# Editing a minibinder against an Anabaena VapC toxin

The target was a VapC family toxin from a type II toxin-antitoxin system of an unclassified Anabaena, and the binder was a 68-residue miniprotein.

Target sequence: MKSEIIIDTSPLVAFIDKSDNFHEWTVEKWKNSRPPLFTCEAVIAESGFLLQNVHGGESAILSLLEAEVIKIPFNLSEEVTVIKQLMQQYQFPCL

Starting design: MEEKVSREELAEILEAQAEERKRSRIAFVSRLAEAIKLAFYLKMLKKGNFVLLLYDPKTKEMKEVVLK

Predicted structure:
Amino acid sequence: MKSEIIIDTSPLVAFIDKSDNFHEWTVEKWKNSRPPLFTCEAVIAESGFLLQNVHGGESAILSLLEAEVIKIPFNLSEEVTVIKQLMQQYQFPCL
Amino acid sequence: MEEKVSREELAEILEAQAEERKRSRIAFVSRLAEAIKLAFYLKMLKKGNFVLLLYDPKTKEMKEVVLK
Repeated sequence: MKSEIIIDTSPLVAFIDKSDNFHEWTVEKWKNSRPPLFTCEAVIAESGFLLQNVHGGESAILSLLEAEVIKIPFNLSEEVTVIKQLMQQYQFPCL
Repeated sequence: MEEKVSREELAEILEAQAEERKRSRIAFVSRLAEAIKLAFYLKMLKKGNFVLLLYDPKTKEMKEVVLK
């Protein structure tokens, strides 16, 4: 049975970077999923940063969005109240 | 008074701003990004038909997770 997928940063990077130790795992999950995949802008920005030294990595992220292989169904303005509450409840340690 | 800029001039101003702010935006930007991710994941996982793919640094494994 195919699942609808939300993708976090590490698996998105692993999908794009064929040298990643988890590349094959991620491709298998992607292949068995119900398209499209879903994510948010924070994941896109973090993934772009991590892929900046992978040839074609930044472009690949944007191509996936352009082709609607990945979609962003998140609206920051609509979610600000929840985001404020989460930032008050959690410290989210920085790098 | 308004100042008229070309698209190229506006891009150059924004590039200069980014360079100046490079050092000063780490903590809040990181916290906001993690809060955005958590808000998004909770919203989607509550629907019951989604699975989240992520890396768990405590176990060092890729996982499929759902909200209980």

The binder's second strand paired with the target's strand at E4 to I6. Its second helix laid I36, L38 and F40 against a largely hydrophobic surface that included target F74, L76 and F92, while its third strand covered target F22 and W25.

All structures and binding changes here were predicted by computer, and none was measured in the lab. Each design was made by editing the best binder so far, called the parent, and was compared with it.

## The second strand and second helix

The first edit, Y55->F, changed a second-strand tyrosine that lay against target S10 and F22. It did essentially nothing to predicted binding. Phenylalanine kept both contacts, suggesting that the hydroxyl added little.

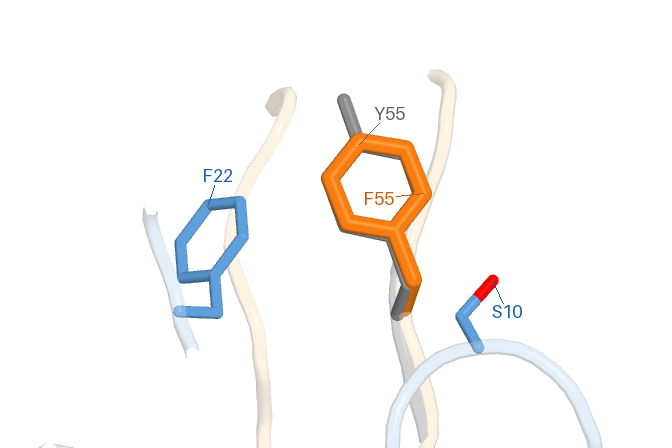
Y55->F beside target S10 and F22, with the old side chain gray, the new one orange and target residues blue. These views use one predicted model apiece and draw its polar contacts as dashes; a bond that most other predictions lack is treated as absent in the text.

V51->K replaced a valine that touched target S3 and I5 and made backbone hydrogen bonds to E4 and I6. The computed change in binding was negligible. Lysine lost I5 but hydrogen-bonded to S3, and the strand pairing survived, probably because it relies on backbone atoms.

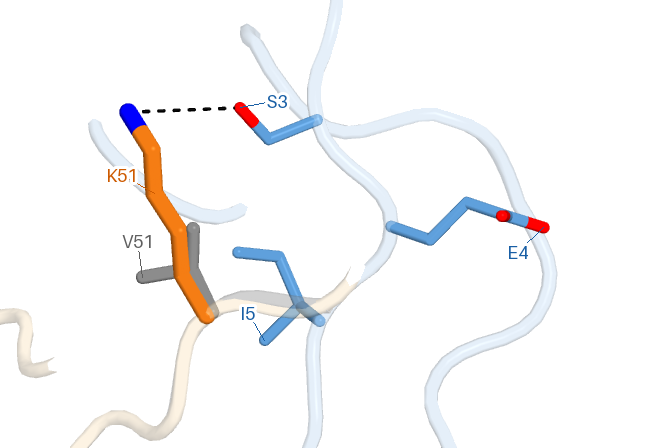
V51->K with target S3, E4 and I5.

A33->V enlarged a second-helix residue that grazed target A42. With it applied, binding was expected to persist unchanged. Valine only brushed A42 and E46, so its extra bulk apparently found little to grip.

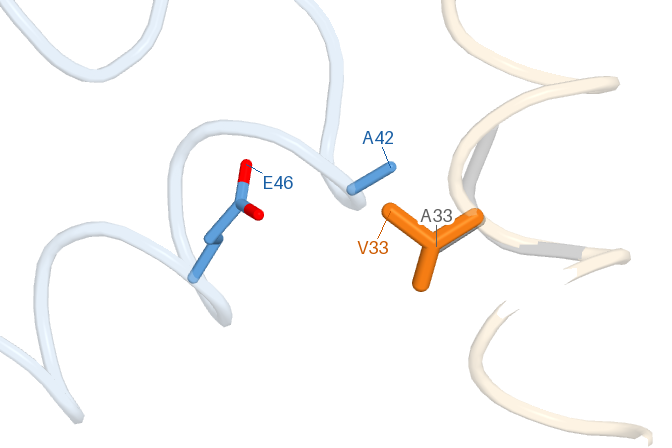
A33->V near target A42 and E46.

In the same helix, A39->Y + M44->I replaced an alanine touching target F74 and a methionine resting on I6, F38 and P73. Predicted affinity held steady. Tyrosine added target E79, V82, I83 and L86, with a hydrogen bond to E79, while isoleucine kept only I6. A gain and a loss may have cancelled.

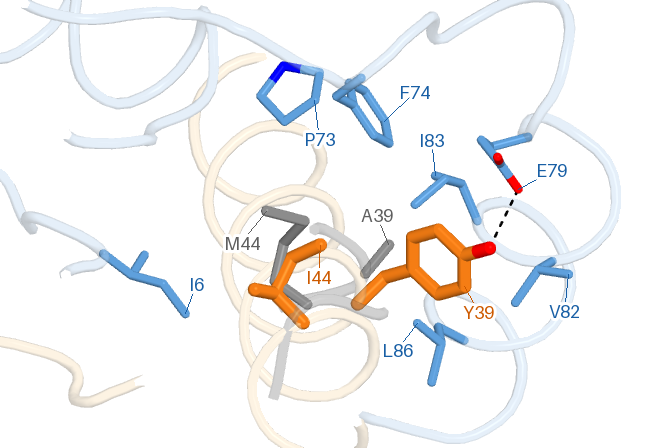
A39->Y + M44->I among target I6, P73, F74, E79, V82, I83 and L86.

## The loops and second helix

F28->Y added a hydroxyl to a ring that sat on target M87, in the loop before the second helix. The edit seemed favorable to binding in the model, and this design became the parent. The ring now lay against target E46 and F49. Binder A11, E15 and Q17 also engaged target Y90, F92 and D8, respectively, although binder K37 lost its salt bridge to D8. The gain may reflect this wider rearrangement, which brought in the first helix, more than the tyrosine's own contacts.

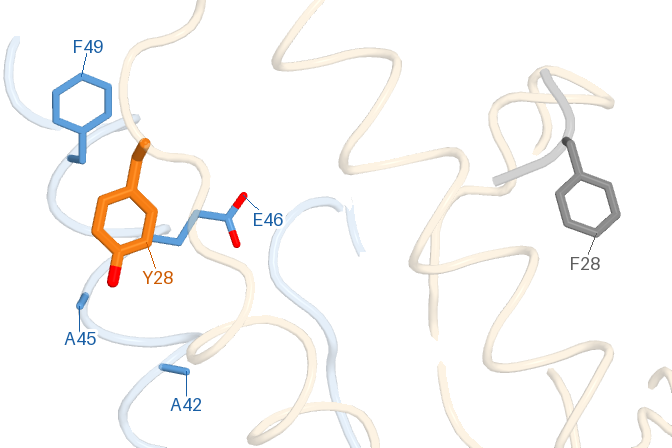
F28->Y with target A42, A45, E46 and F49, the old binder laid onto the new pose.

L38->I + A39->V changed a leucine nestled against target L86, Y90 and F92 and an alanine now skimming F74, V82, I83 and L86. The variant was predicted to perform on par with the parent. Isoleucine retained only L86, while valine settled onto all four of its neighbors, perhaps trading one hydrophobic contact for another.

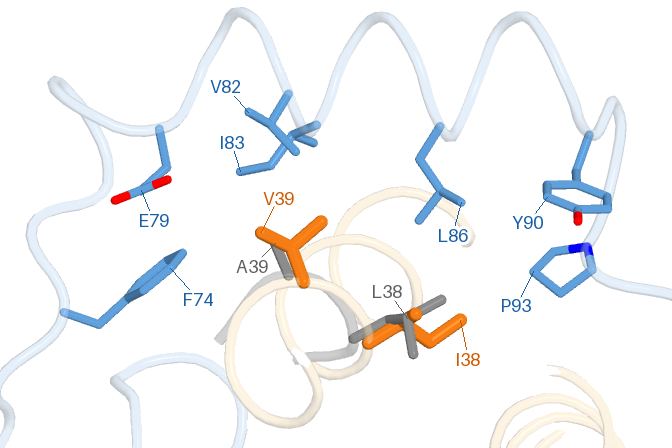
L38->I + A39->V among target F74, E79, V82, I83, L86, Y90 and P93.

N49->G removed a loop side chain from a residue that hydrogen-bonded to target E4 through both side chain and backbone. The modelled effect on binding was next to nothing. The backbone bond remained, so the other was probably dispensable.

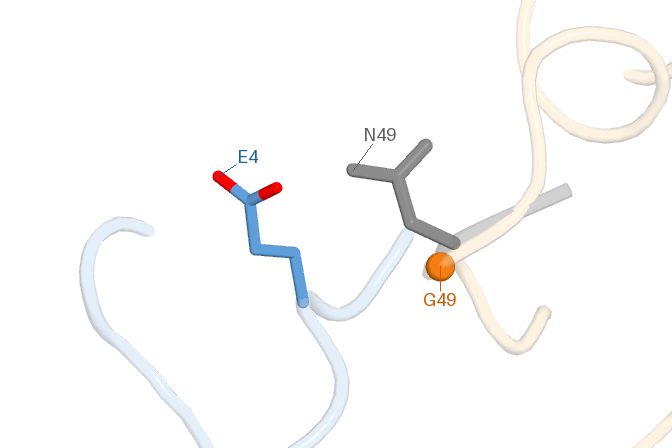
N49->G beside target E4.

Y28->F + R31->E took the ring on target E46 and F49 back to phenylalanine and reversed a charge at the start of the second helix. That arginine hydrogen-bonded to the backbone of target M87 and Y90 to F92, and leaned on M87, F92 and C94. No change in binding was computed. Phenylalanine stayed on E46 and F49 and added A45, while glutamate kept just F92 and C94. Neither the hydroxyl nor the arginine's bonds appeared essential, leaving the earlier gain only partly explained.

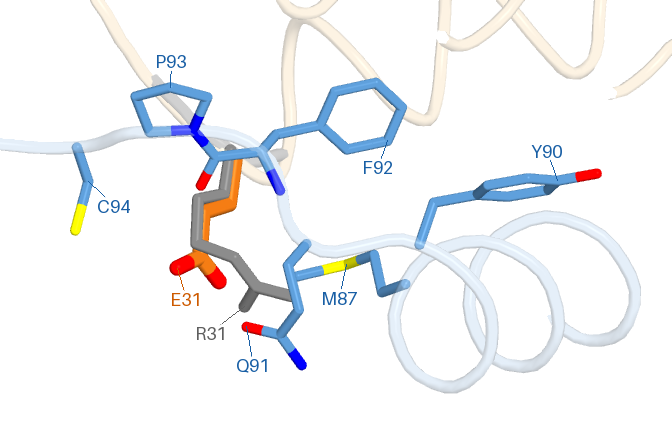
R31->E with target M87, Y90, Q91, F92, P93 and C94.

## The third strand and the helices

K63->L altered a third-strand lysine at the fringe of target W25. Binding was expected to stay as it was. Leucine came no more into play, suggesting that this position lies at the interface's edge.

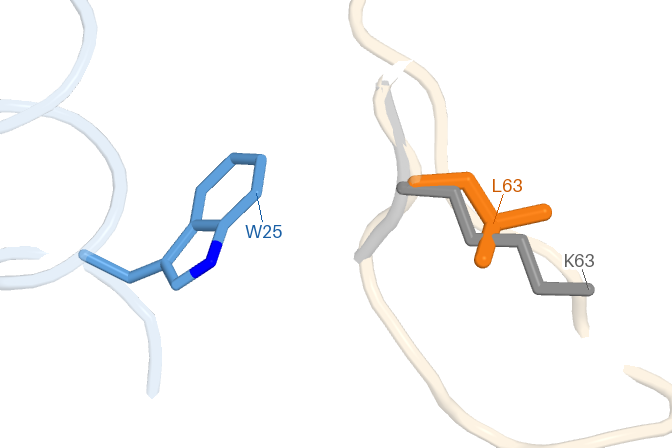
K63->L near target W25.

In the first helix, E15->K + K22->A replaced a glutamate on target F92 and a lysine that touched C94 and L95 and hydrogen-bonded to the C94 backbone. Modelled affinity remained level. The new lysine spread across target Y90, Q91 and F92, but alanine hardly reached L95, so one edit may have offset the other.

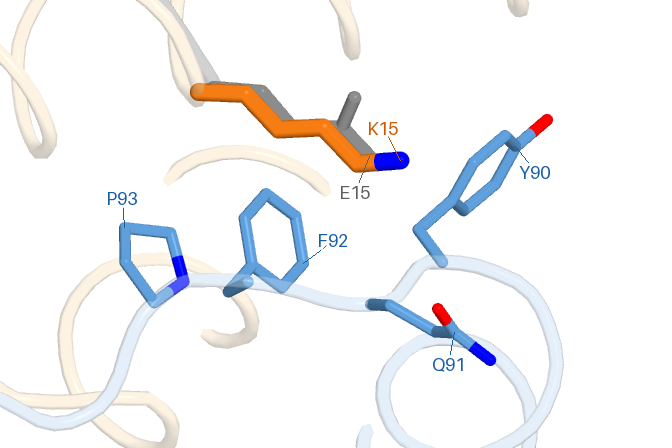
E15->K with target Y90, Q91, F92 and P93.

Y28->K + M62->P replaced the loop ring on target E46 and F49 and a third-strand methionine spanning S10, P11, F22 and W25. The pair seemed inconsequential for predicted binding. Lysine found no lasting partner, and proline kept only F22 and W25. The contacts did not explain why these losses were tolerated.

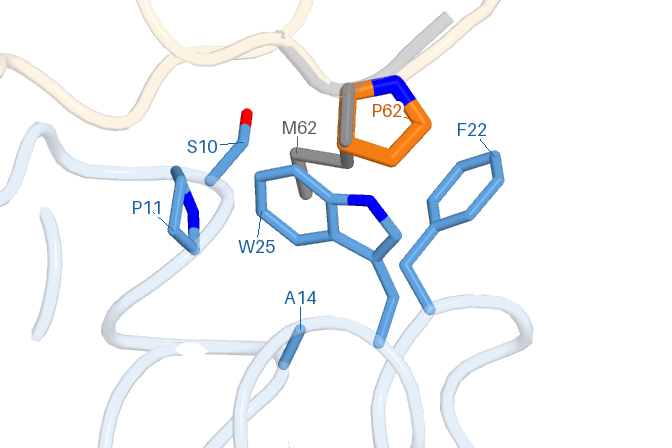
M62->P with target S10, P11, A14, F22 and W25.

R31->L put a hydrophobic side chain in place of the arginine bonded to the target backbone at M87 and Y90 to F92. In the model, this design matched the parent. Leucine rested on target M87, Q91 and F92 without those bonds, again suggesting that they were optional.

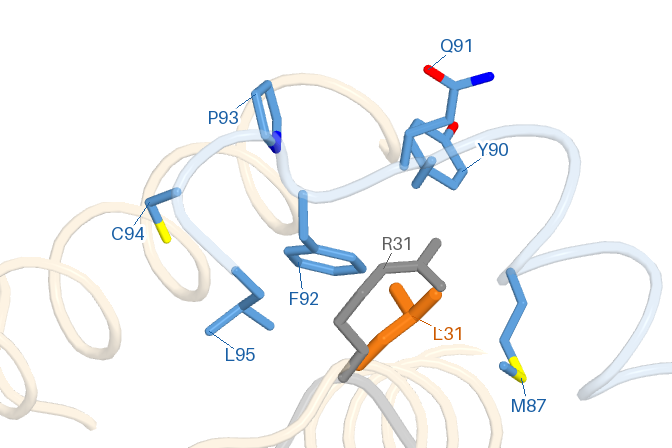
R31->L with target M87 and Y90 through L95.

K63->R kept the positive charge on the residue that skirted target W25. This made essentially no difference to predicted binding. Arginine, like leucine, only grazed W25, presumably too lightly for its chemistry to matter.

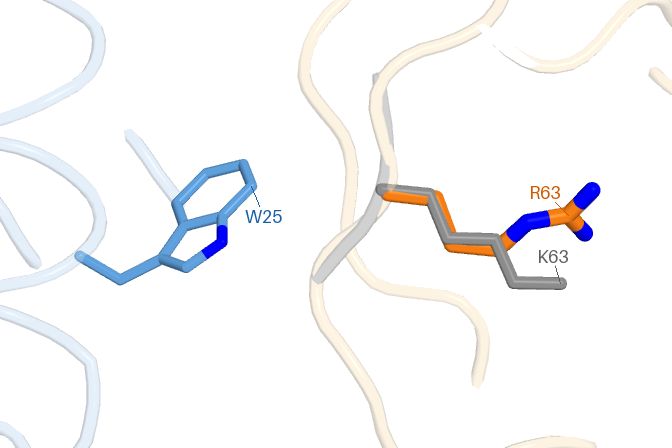
K63->R near target W25.

Y41->F removed the hydroxyl from a second-helix ring that lay on target I6 and D8 and hydrogen-bonded to D8. The computed binding showed no real change. The ring kept its place, and binder K37 regained its salt bridge to D8, possibly compensating for the lost bond.

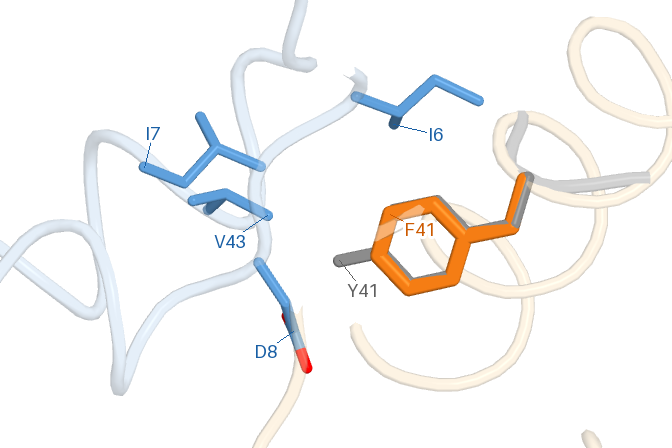
Y41->F with target I6, I7, D8 and V43.

## Around target F92, C94 and W25

E15->K + A27->P changed the first-helix glutamate on target F92 and a loop alanine that brushed F49 and L95. With both applied, binding was predicted to strengthen greatly, and this design became the parent. Lysine stretched along target Y90 to P93, proline met L95, and binder I26 settled on F49. Proline may have stiffened the loop in a useful shape, while lysine's long chain suited the aromatic surface. Neither edit was tried alone, and E15->K had brought no gain alongside K22->A, so the credit belongs to the pair.

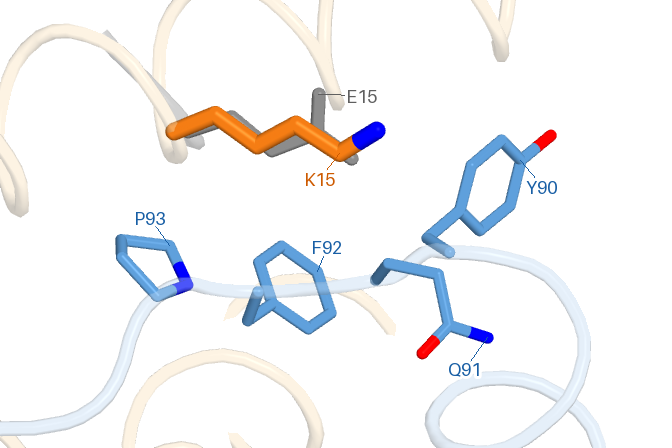
E15->K with target Y90, Q91, F92 and P93.

M62->Q made the side chain over target S10, P11, F22 and W25 polar. Predicted affinity stayed about the same. Glutamine hydrogen-bonded to S10 and still covered the other three. Together with the earlier proline, this suggested a permissive site.

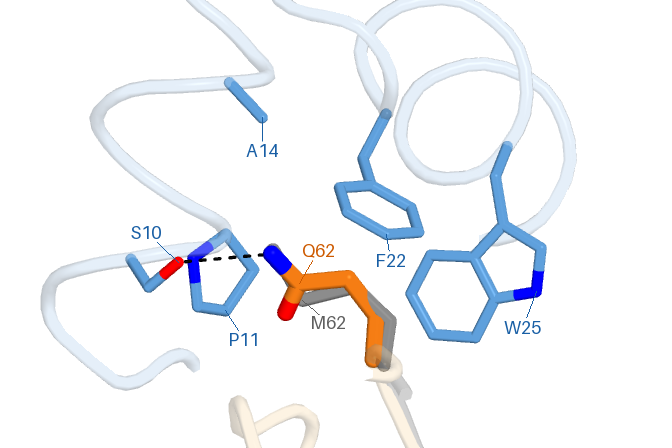
M62->Q with target S10, P11, A14, F22 and W25.

V29->I + Y41->N changed a loop valine on target C94 and L95 and the tyrosine on I6 and D8. The pair appeared strongly unfavorable to predicted binding, and the parent was kept. Isoleucine held its contacts, but asparagine lost D8 and scarcely reached I6. Binder K22 and P27 also left target L95. Since phenylalanine had been tolerated at 41, losing the ring was a likely cause, though the larger isoleucine could also have disturbed the loop.

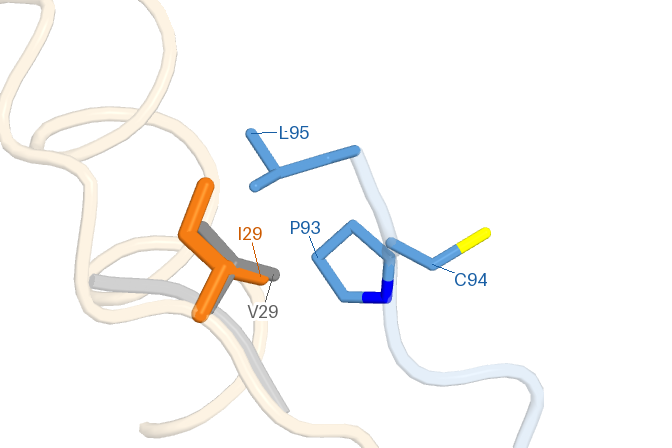
V29->I with target P93, C94 and L95.

R31->P replaced the arginine, which in this parent simply rested on target F92 and C94. The variant was predicted to perform worse than the parent and was not carried forward. Proline kept both contacts and added P93, but binder K22 and P27 again lost target L95. Glutamate and leucine had been tolerated here in an earlier parent, so proline's restricted backbone may have displaced the adjoining loop.

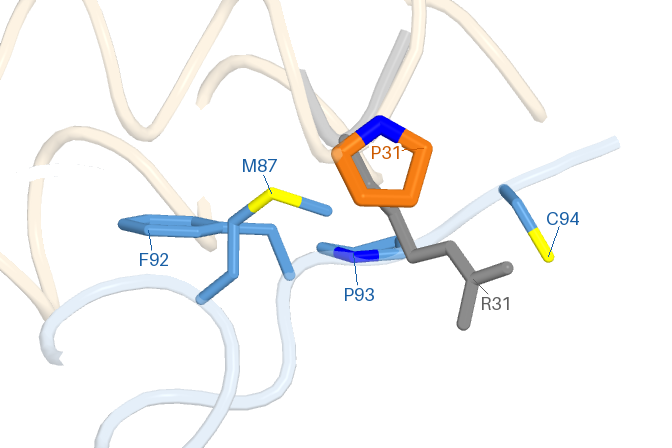
R31->P with target M87, F92, P93 and C94.

## What the target wants from a binder

The best design carried F28->Y and E15->K + A27->P. It had a confidently modelled interface and was predicted to bind far better than the start.

Final design: MEEKVSREELAEILKAQAEERKRSRIPYVSRLAEAIKLAFYLKMLKKGNFVLLLYDPKTKEMKEVVLK

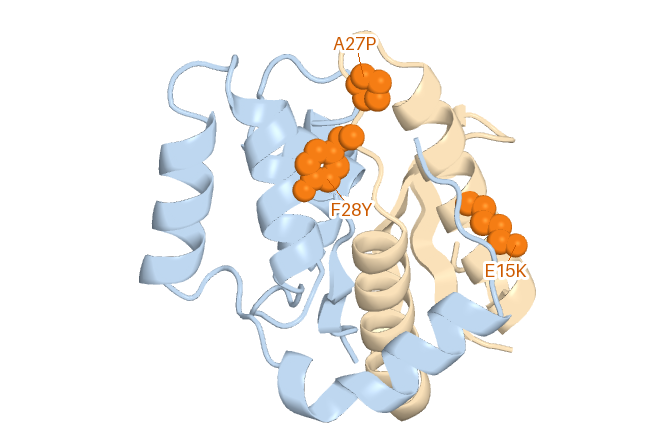
The final complex, with the target pale blue, the binder pale orange and the side chains that differ from the start as orange spheres.

The predictions favor a binder that pairs its second strand with target E4 to D8 and presents a hydrophobic helix face through I36, L38, F40 and M44. An aromatic ring at binder position 41 seems suited to target I6 and D8, with or without a hydroxyl. Binder K37, K43 and E64 complemented the charges of target E46, E79 and K29, though these salt bridges were never edited directly.

The predicted gains came from the first helix and the following loop, which face target E46, F49 and Y90 to L95. There the predictions favor lysine at 15 together with proline at 27, on a binder carrying tyrosine at 28, although that ring's own contacts seemed dispensable. Binder positions 33, 49, 51, 55, 62 and 63 accepted the edits tried without benefit. The predictions argue against proline at 31 and against combining isoleucine at 29 with asparagine at 41, both of which loosened the binder's modelled hold on target L95.